User: The target is an IS3 family transposase from Gammaproteobacteria, possibly just one domain: HHPDKRCARAQRDDWLKTEIQRVYDENHQVYGVRKVWRQLLREGIRVARCTVARLMAVMGLAGVLRGKKVRTT

The starting antibody Fv, numbered sequentially along each chain, is: VH: EVQLVESGGGLVQPGGSLRLSCAASGYTIIYYPIHWVRQAPGKGLEWIGGINLKPGVIIFSPKFKGRFTISADTSKNTAYLQMNSLRAEDTAVYYCARDYRHHALDYWGQGTLVTVSS VL: DIQMTQSPSSLSASVGDRVTITCRASSSVSDYYFHWYQQKPGKAPKLLIYSASTLQSGVPSRFSGSRSGTDFTLTISSLQPEDFATYYCQQGPPYSTFGQGTKVEIK

The two are predicted to dock like this:
Amino acid sequence: HHPDKRCARAQRDDWLKTEIQRVYDENHQVYGVRKVWRQLLREGIRVARCTVARLMAVMGLAGVLRGKKVRTT
Amino acid sequence: EVQLVESGGGLVQPGGSLRLSCAASGYTIIYYPIHWVRQAPGKGLEWIGGINLKPGVIIFSPKFKGRFTISADTSKNTAYLQMNSLRAEDTAVYYCARDYRHHALDYWGQGTLVTVSS
Amino acid sequence: DIQMTQSPSSLSASVGDRVTITCRASSSVSDYYFHWYQQKPGKAPKLLIYSASTLQSGVPSRFSGSRSGTDFTLTISSLQPEDFATYYCQQGPPYSTFGQGTKVEIK
């Protein structure tokens, strides 16, 4: 049981949210998970795509697909 | 022109509290994080923490977590550093600075002196 | 946590000299997260170089940054009287760490 480790991971997630938001806004708020993730990697930020997906979902950020309508299940 | 102006420094007794302000102009603090950095007399730079208003995240150096808090008021384009339970070793010039990207601090205020002394 | 060790702590040099300041990181850091600052007495720090080697706008070309492994280097190719200052390296995010500084004095 390591509360200090949980705090550090929460702060890393918080930092990743700031980077995700910046990339999303800089790219006209249309990037989905894969494009955000690729841009973060290009900037030297090592992060798993599934982490980007999780954080974008928590943040309510979604991409726009060309030629497709947004669907609800 | 981007400018940052700190205020609220002064003399305070040990155990006291003080709130510093960082008023920004020439840009909107929503778009770039604000960081707080201090420098004790004759010493080097020490990062305290930063606030990013989109998406509303605060990151602290582990050393300062618990006694200091960071906040902002977007209507005043101003960030704040609340310092509690002050000690003599907190005596320093306190700077706010704008984070361009990846903690590259491209604009700094002039600093405000905090002296903690009986 | 990553520690930054600058060397030398101070140096004396003449106008026209080539000056080299080294900052060693305790572990690997990204170029994107590494920056250099200049601070003159009584003034706030000023960003010189960001992302290891990119000059900040308005910084003279005599300043340059480079990297070899965990050693980052700031070079002043021909020291000028206005370069008389203390220089700091910095790495981050998610946290941020400054080196302890290198004071450059004119001989």

How does it sit?

Reply: All structures and outcomes here are computed, so every binding effect is a prediction. Heavy CDR-H2 lies along a target helix from Gln11 to Asp25, and heavy Arg101 pairs with target Glu26. Light Tyr33, Pro93 and Pro94 gather around target Trp15, while light Tyr32 reaches target Arg42 through Gly44.

User: What does heavy V57S do in the first round?

Reply: It ranks lower than the parent sequence. Val57 rests against target Asp14 and Thr18, and with serine the complex cannot be placed reliably. This design may depend on that nonpolar contact.

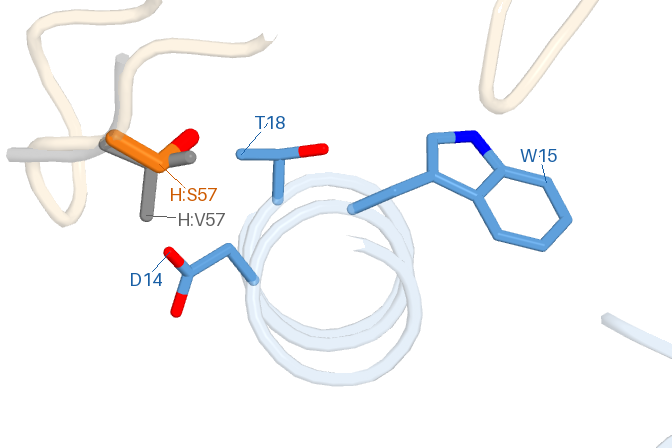
Heavy V57S near target Asp14, Trp15 and Thr18, with the old side chain gray, the new one orange and target residues blue. Here and below, any dashes link polar atoms that lie close in one sampled model; the text follows the consensus of the predictions, so the two can differ.

User: And heavy I59A with light Y95R?

Reply: The pair ranks lower, leaving the binding mode uncertain. Heavy Ile59 covers target Gln11, Asp14 and Trp15, and light Tyr95 hydrogen-bonds to Gln11. Either lost bulk or added charge could be responsible.

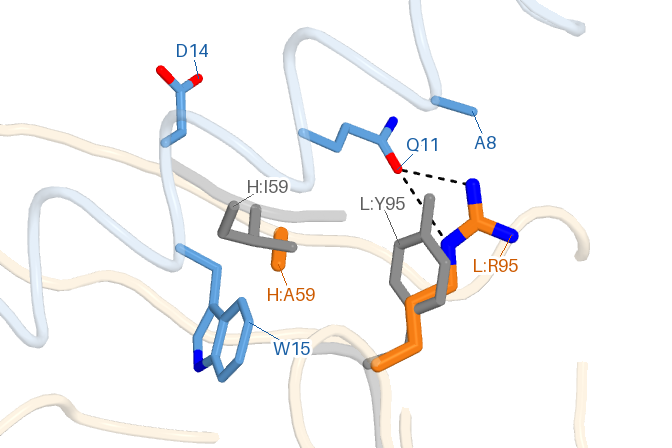
Heavy I59A and light Y95R near target Gln11, Asp14 and Trp15.

User: What about heavy I59F with light Y33G?

Reply: The ranking is about level, so the parent stays. Heavy Phe59 keeps target Asp14 and Trp15 and trades Gln11 for Thr18, while light Gly33 gives up Trp15 and Ile45. Heavy Phe60 loses its backbone bond to Gln11, and heavy Arg101 gains a salt bridge to Glu43. Gains and losses may cancel.

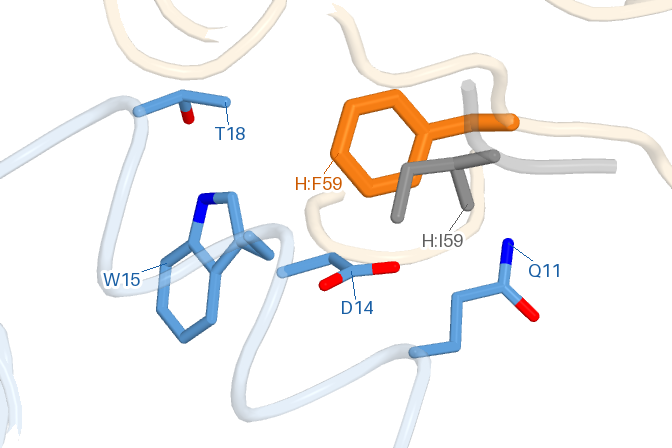
Heavy I59F beside target Gln11, Asp14, Trp15 and Thr18.

User: How does heavy K54R fare?

Reply: It ranks about the same and is not kept. Like lysine, arginine lies against target Gln21 and forms a salt bridge with Asp25, though light Tyr95 loses its hydrogen bond to Gln11.

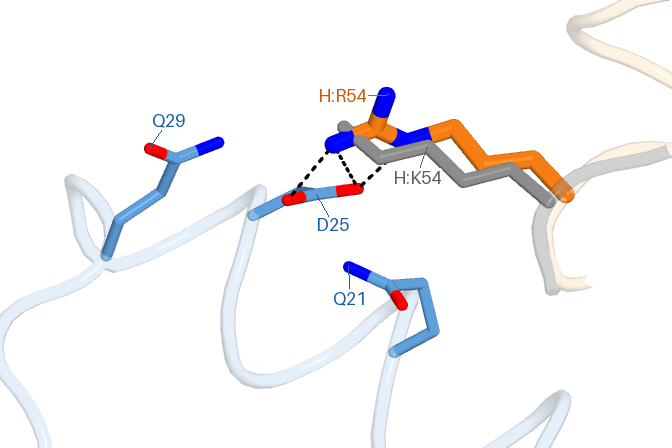
Heavy K54R with target Gln21, Asp25 and Gln29.

User: And heavy K54T?

Reply: This one ranks lower, with no dependable placement. Threonine is short and neutral, so the position probably needs a long, positive side chain to reach target Asp25.

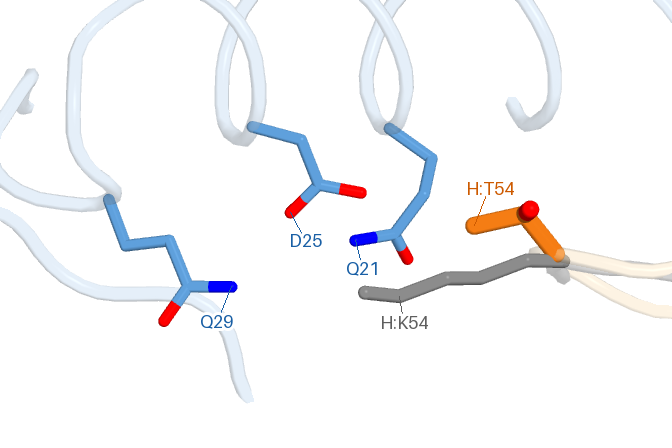
Heavy K54T, overlaid on the parent's pose, near target Gln21 and Asp25.

User: What follows from heavy P55T plus heavy R101G?

Reply: Together they rank lower, and the docking becomes unclear. They remove a proline that touches target Lys17, Thr18 and Gln21, and an arginine that pairs with Glu26. Their effects cannot be separated.

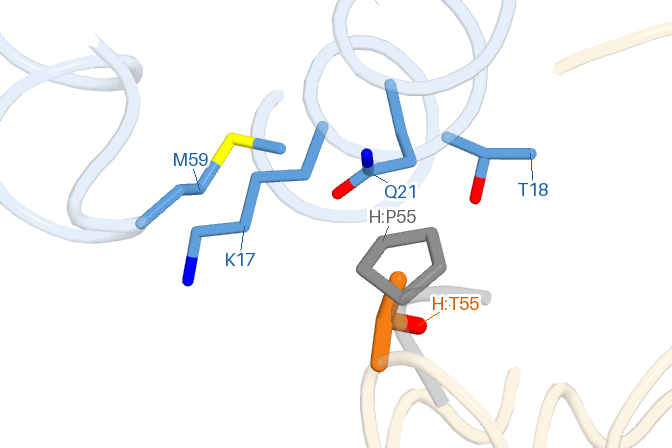
Heavy P55T near target Lys17, Thr18 and Gln21.

User: Next, light Y33V with light Y95I?

Reply: The rank hardly moves, and the parent remains. Val33 lacks the tyrosine's contacts with target Trp15 and Ile45, and Ile95 only grazes Gln11, without the hydrogen bond. Neither tyrosine seems essential in this design.

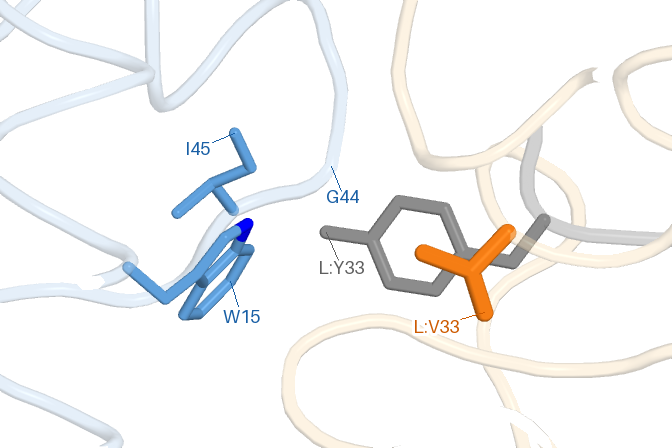
Light Y33V near target Trp15, Gly44 and Ile45.

User: What about heavy P55R?

Reply: It ranks lower, and no trustworthy complex emerges. Proline's compact ring fits against the target helix and restrains its own loop. Arginine may loosen that loop or bring unwelcome positive charge near target Lys17.

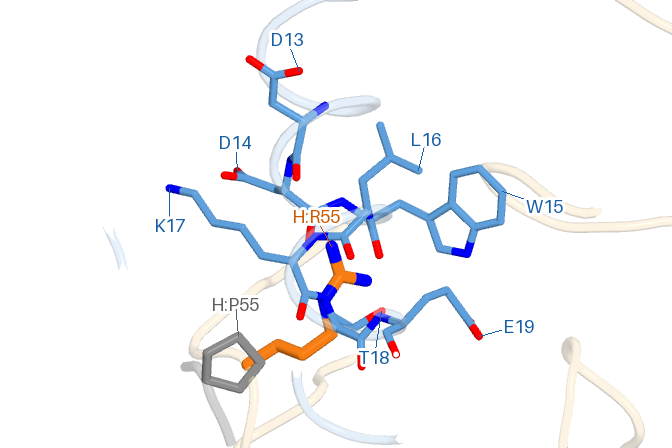
Heavy P55R, overlaid on the parent's pose, near target Lys17 and Thr18.

User: And heavy V57K?

Reply: Lysine ranks lower, with its placement unresolved. Although it could in principle pair with target Asp14, it may be too long for the space valine fills against Asp14 and Thr18.

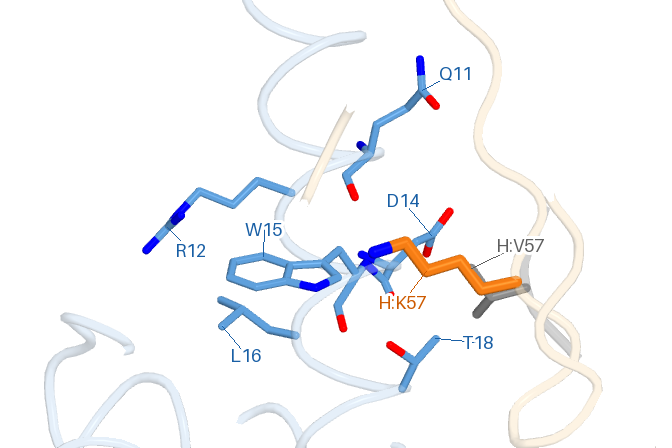
Heavy V57K, overlaid on the parent's pose, near target Asp14 and Thr18.

User: How about heavy I59R?

Reply: That ranks lower too, without a settled binding mode. Isoleucine offers a nonpolar surface to target Gln11, Asp14 and Trp15, and a charged group is probably costly to bury there.

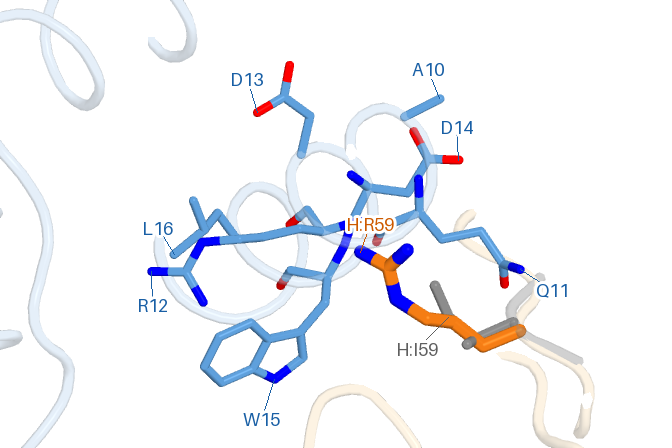
Heavy I59R, overlaid on the parent's pose, near target Gln11, Asp14 and Trp15.

User: What does light G92A do?

Reply: It ranks higher and becomes the parent sequence. Neither glycine nor alanine makes lasting target contact here, so the effect looks indirect, perhaps through a steadier CDR-L3. Heavy His102 gains hydrogen bonds to target Arg22 and Glu43, while light Tyr32 leaves Gly44 and light Tyr95 loses its bond to Gln11.

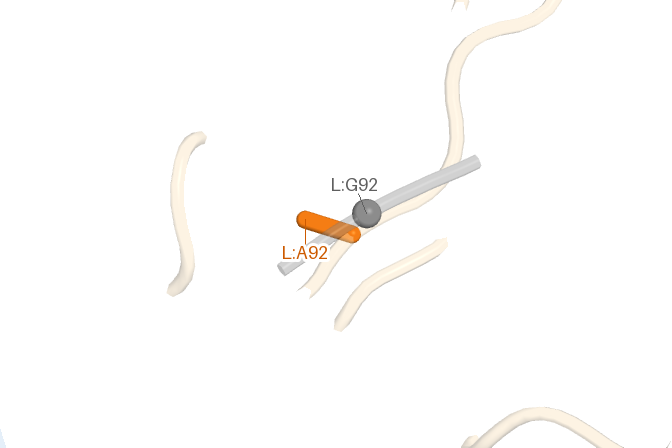
Light G92A, with no target residue close enough to draw.

User: On that parent, what about heavy I59V?

Reply: Valine ranks lower. It keeps target Asp14 but no longer reaches Gln11 or Trp15, suggesting that size matters here as well as nonpolar character.

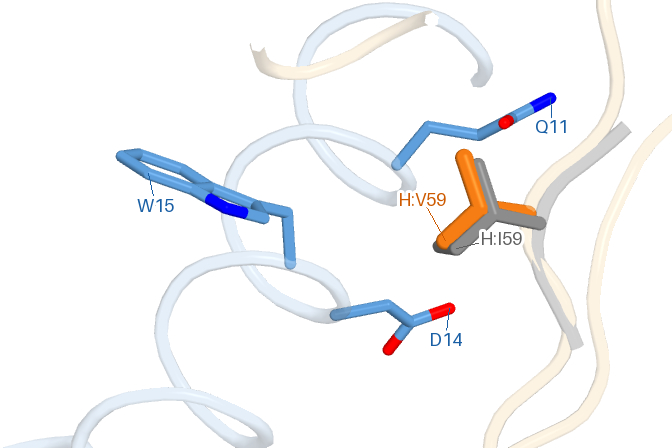
Heavy I59V beside target Gln11, Asp14 and Trp15.

User: And heavy R101W with light Y33S?

Reply: They rank far lower, and the arrangement becomes doubtful. In this parent, heavy Arg101 forms salt bridges with target Glu26 and Glu43, while light Tyr33 touches Trp15 and Ile45 and hydrogen-bonds to Glu19. Earlier tolerance at light 33 makes losing the arginine a plausible cause, but neither substitution is isolated.

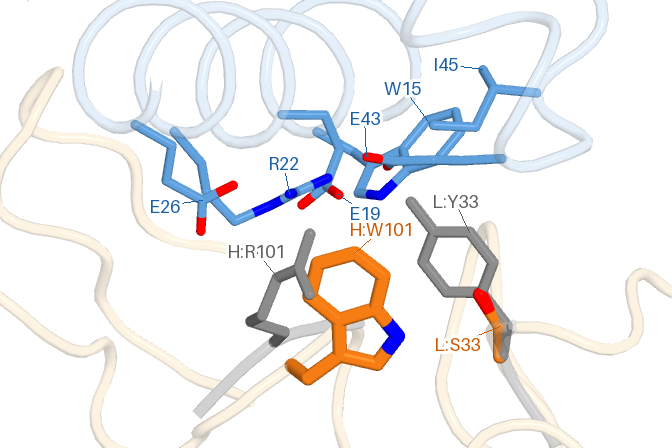
Heavy R101W and light Y33S, overlaid on the parent's pose, near target Trp15, Glu19, Glu26 and Glu43.

User: What happens with light P93G?

Reply: The design ranks far higher, and Gly93 joins Ala92 in the parent sequence. Proline simply leans on target Trp15, whereas glycine hydrogen-bonds to it through the backbone. Heavy His103 also gains contact and a hydrogen bond with Trp15, and heavy Val57 reaches Lys17. Glycine's flexibility may let the loops close around the tryptophan.

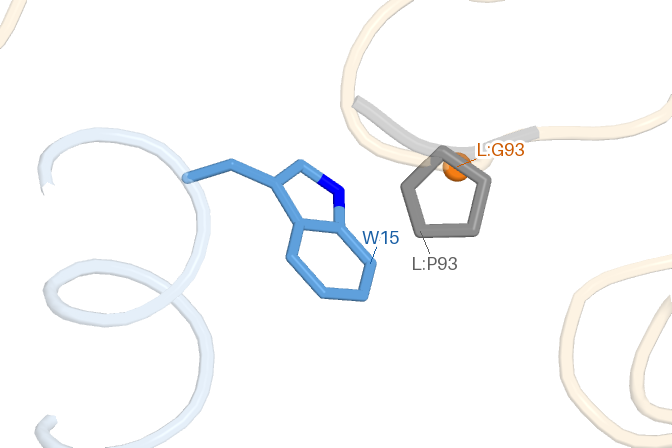
Light P93G beside target Trp15.

User: How does heavy V57S fare in this background?

Reply: It ranks about even now, so the parent is unchanged. Valine touches target Asp14 and Lys17; serine gives up Lys17 but hydrogen-bonds to Thr18 and the Asp14 backbone. Unlike in the first round, the firmer modelled hold on Trp15 may make valine dispensable.

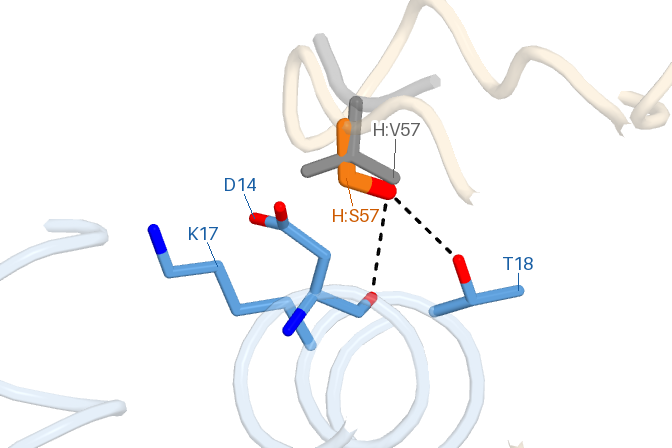
Heavy V57S near target Asp14, Lys17 and Thr18.

User: And heavy N52D together with heavy V57S?

Reply: This combination ranks higher, and both are carried forward. Asn52 only brushes target Thr18, while Asp52 sits against it and forms a hydrogen bond, a role that suits a carboxylate. Ser57 bonds to the Asp14 backbone, and heavy Ile58 adds a backbone bond to Asp14, though heavy Pro55 leaves Gln21. Since serine alone changes little, aspartate probably supplies the gain, possibly with serine's help.

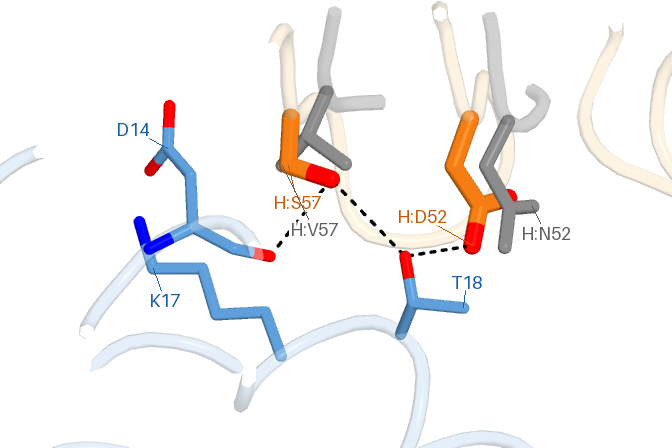
Heavy N52D and V57S near target Asp14, Lys17 and Thr18.

User: What about light G93S?

Reply: Serine ranks lower, so glycine stays. Ser93 touches target Trp15 but loses the backbone hydrogen bond, which light Pro94 takes up. Heavy Ile58 also loses its bond to Asp14, and heavy His103 leaves Thr18. With both proline and serine trailing glycine, this spot seems to favor having no side chain.

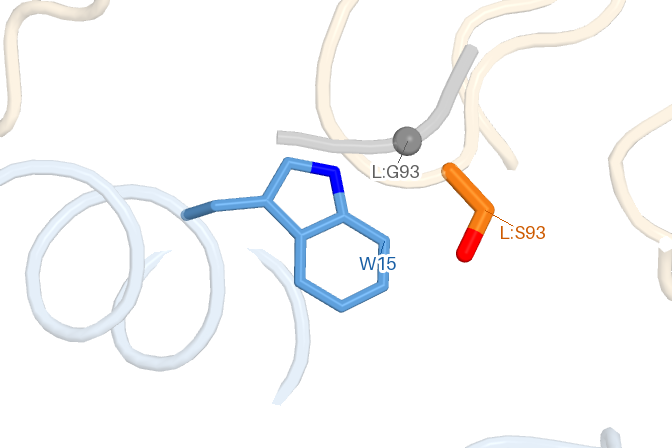
Light G93S beside target Trp15.

User: Which design is best overall, and what does this target want?

Reply: The best carries heavy N52D and V57S with light G92A and P93G. It ranks far higher than the start, with a confidently predicted interface: VH: EVQLVESGGGLVQPGGSLRLSCAASGYTIIYYPIHWVRQAPGKGLEWIGGIDLKPGSIIFSPKFKGRFTISADTSKNTAYLQMNSLRAEDTAVYYCARDYRHHALDYWGQGTLVTVSS VL: DIQMTQSPSSLSASVGDRVTITCRASSSVSDYYFHWYQQKPGKAPKLLIYSASTLQSGVPSRFSGSRSGTDFTLTISSLQPEDFATYYCQQAGPYSTFGQGTKVEIK

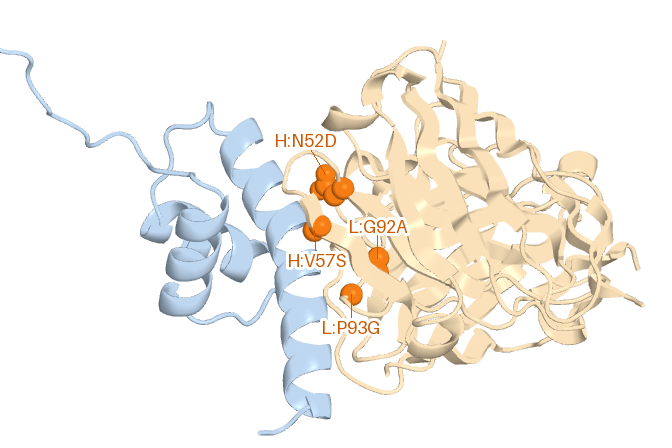
The final complex, with the target pale blue, the binder pale orange and side chains that differ from the start as orange spheres.

The predictions favor enclosing target Trp15, with backbone hydrogen bonds from light Ala92 and Gly93, heavy His103 alongside, and a sizeable nonpolar residue such as isoleucine at heavy 59. Along the same helix, they favor aspartate at heavy 52 for Thr18, paired with serine at heavy 57 for Asp14, proline at heavy 55, and lysine or arginine at heavy 54 for Asp25. Heavy Arg101 and His102 engage target Arg22, Glu26 and Glu43, although neither is varied alone. Light 33 and 95 appear more forgiving, at least in the starting design.

The models argue against long, positive side chains at heavy 55, 57 or 59, a smaller residue at heavy 59, a short neutral one at heavy 54, and proline or serine at light 93.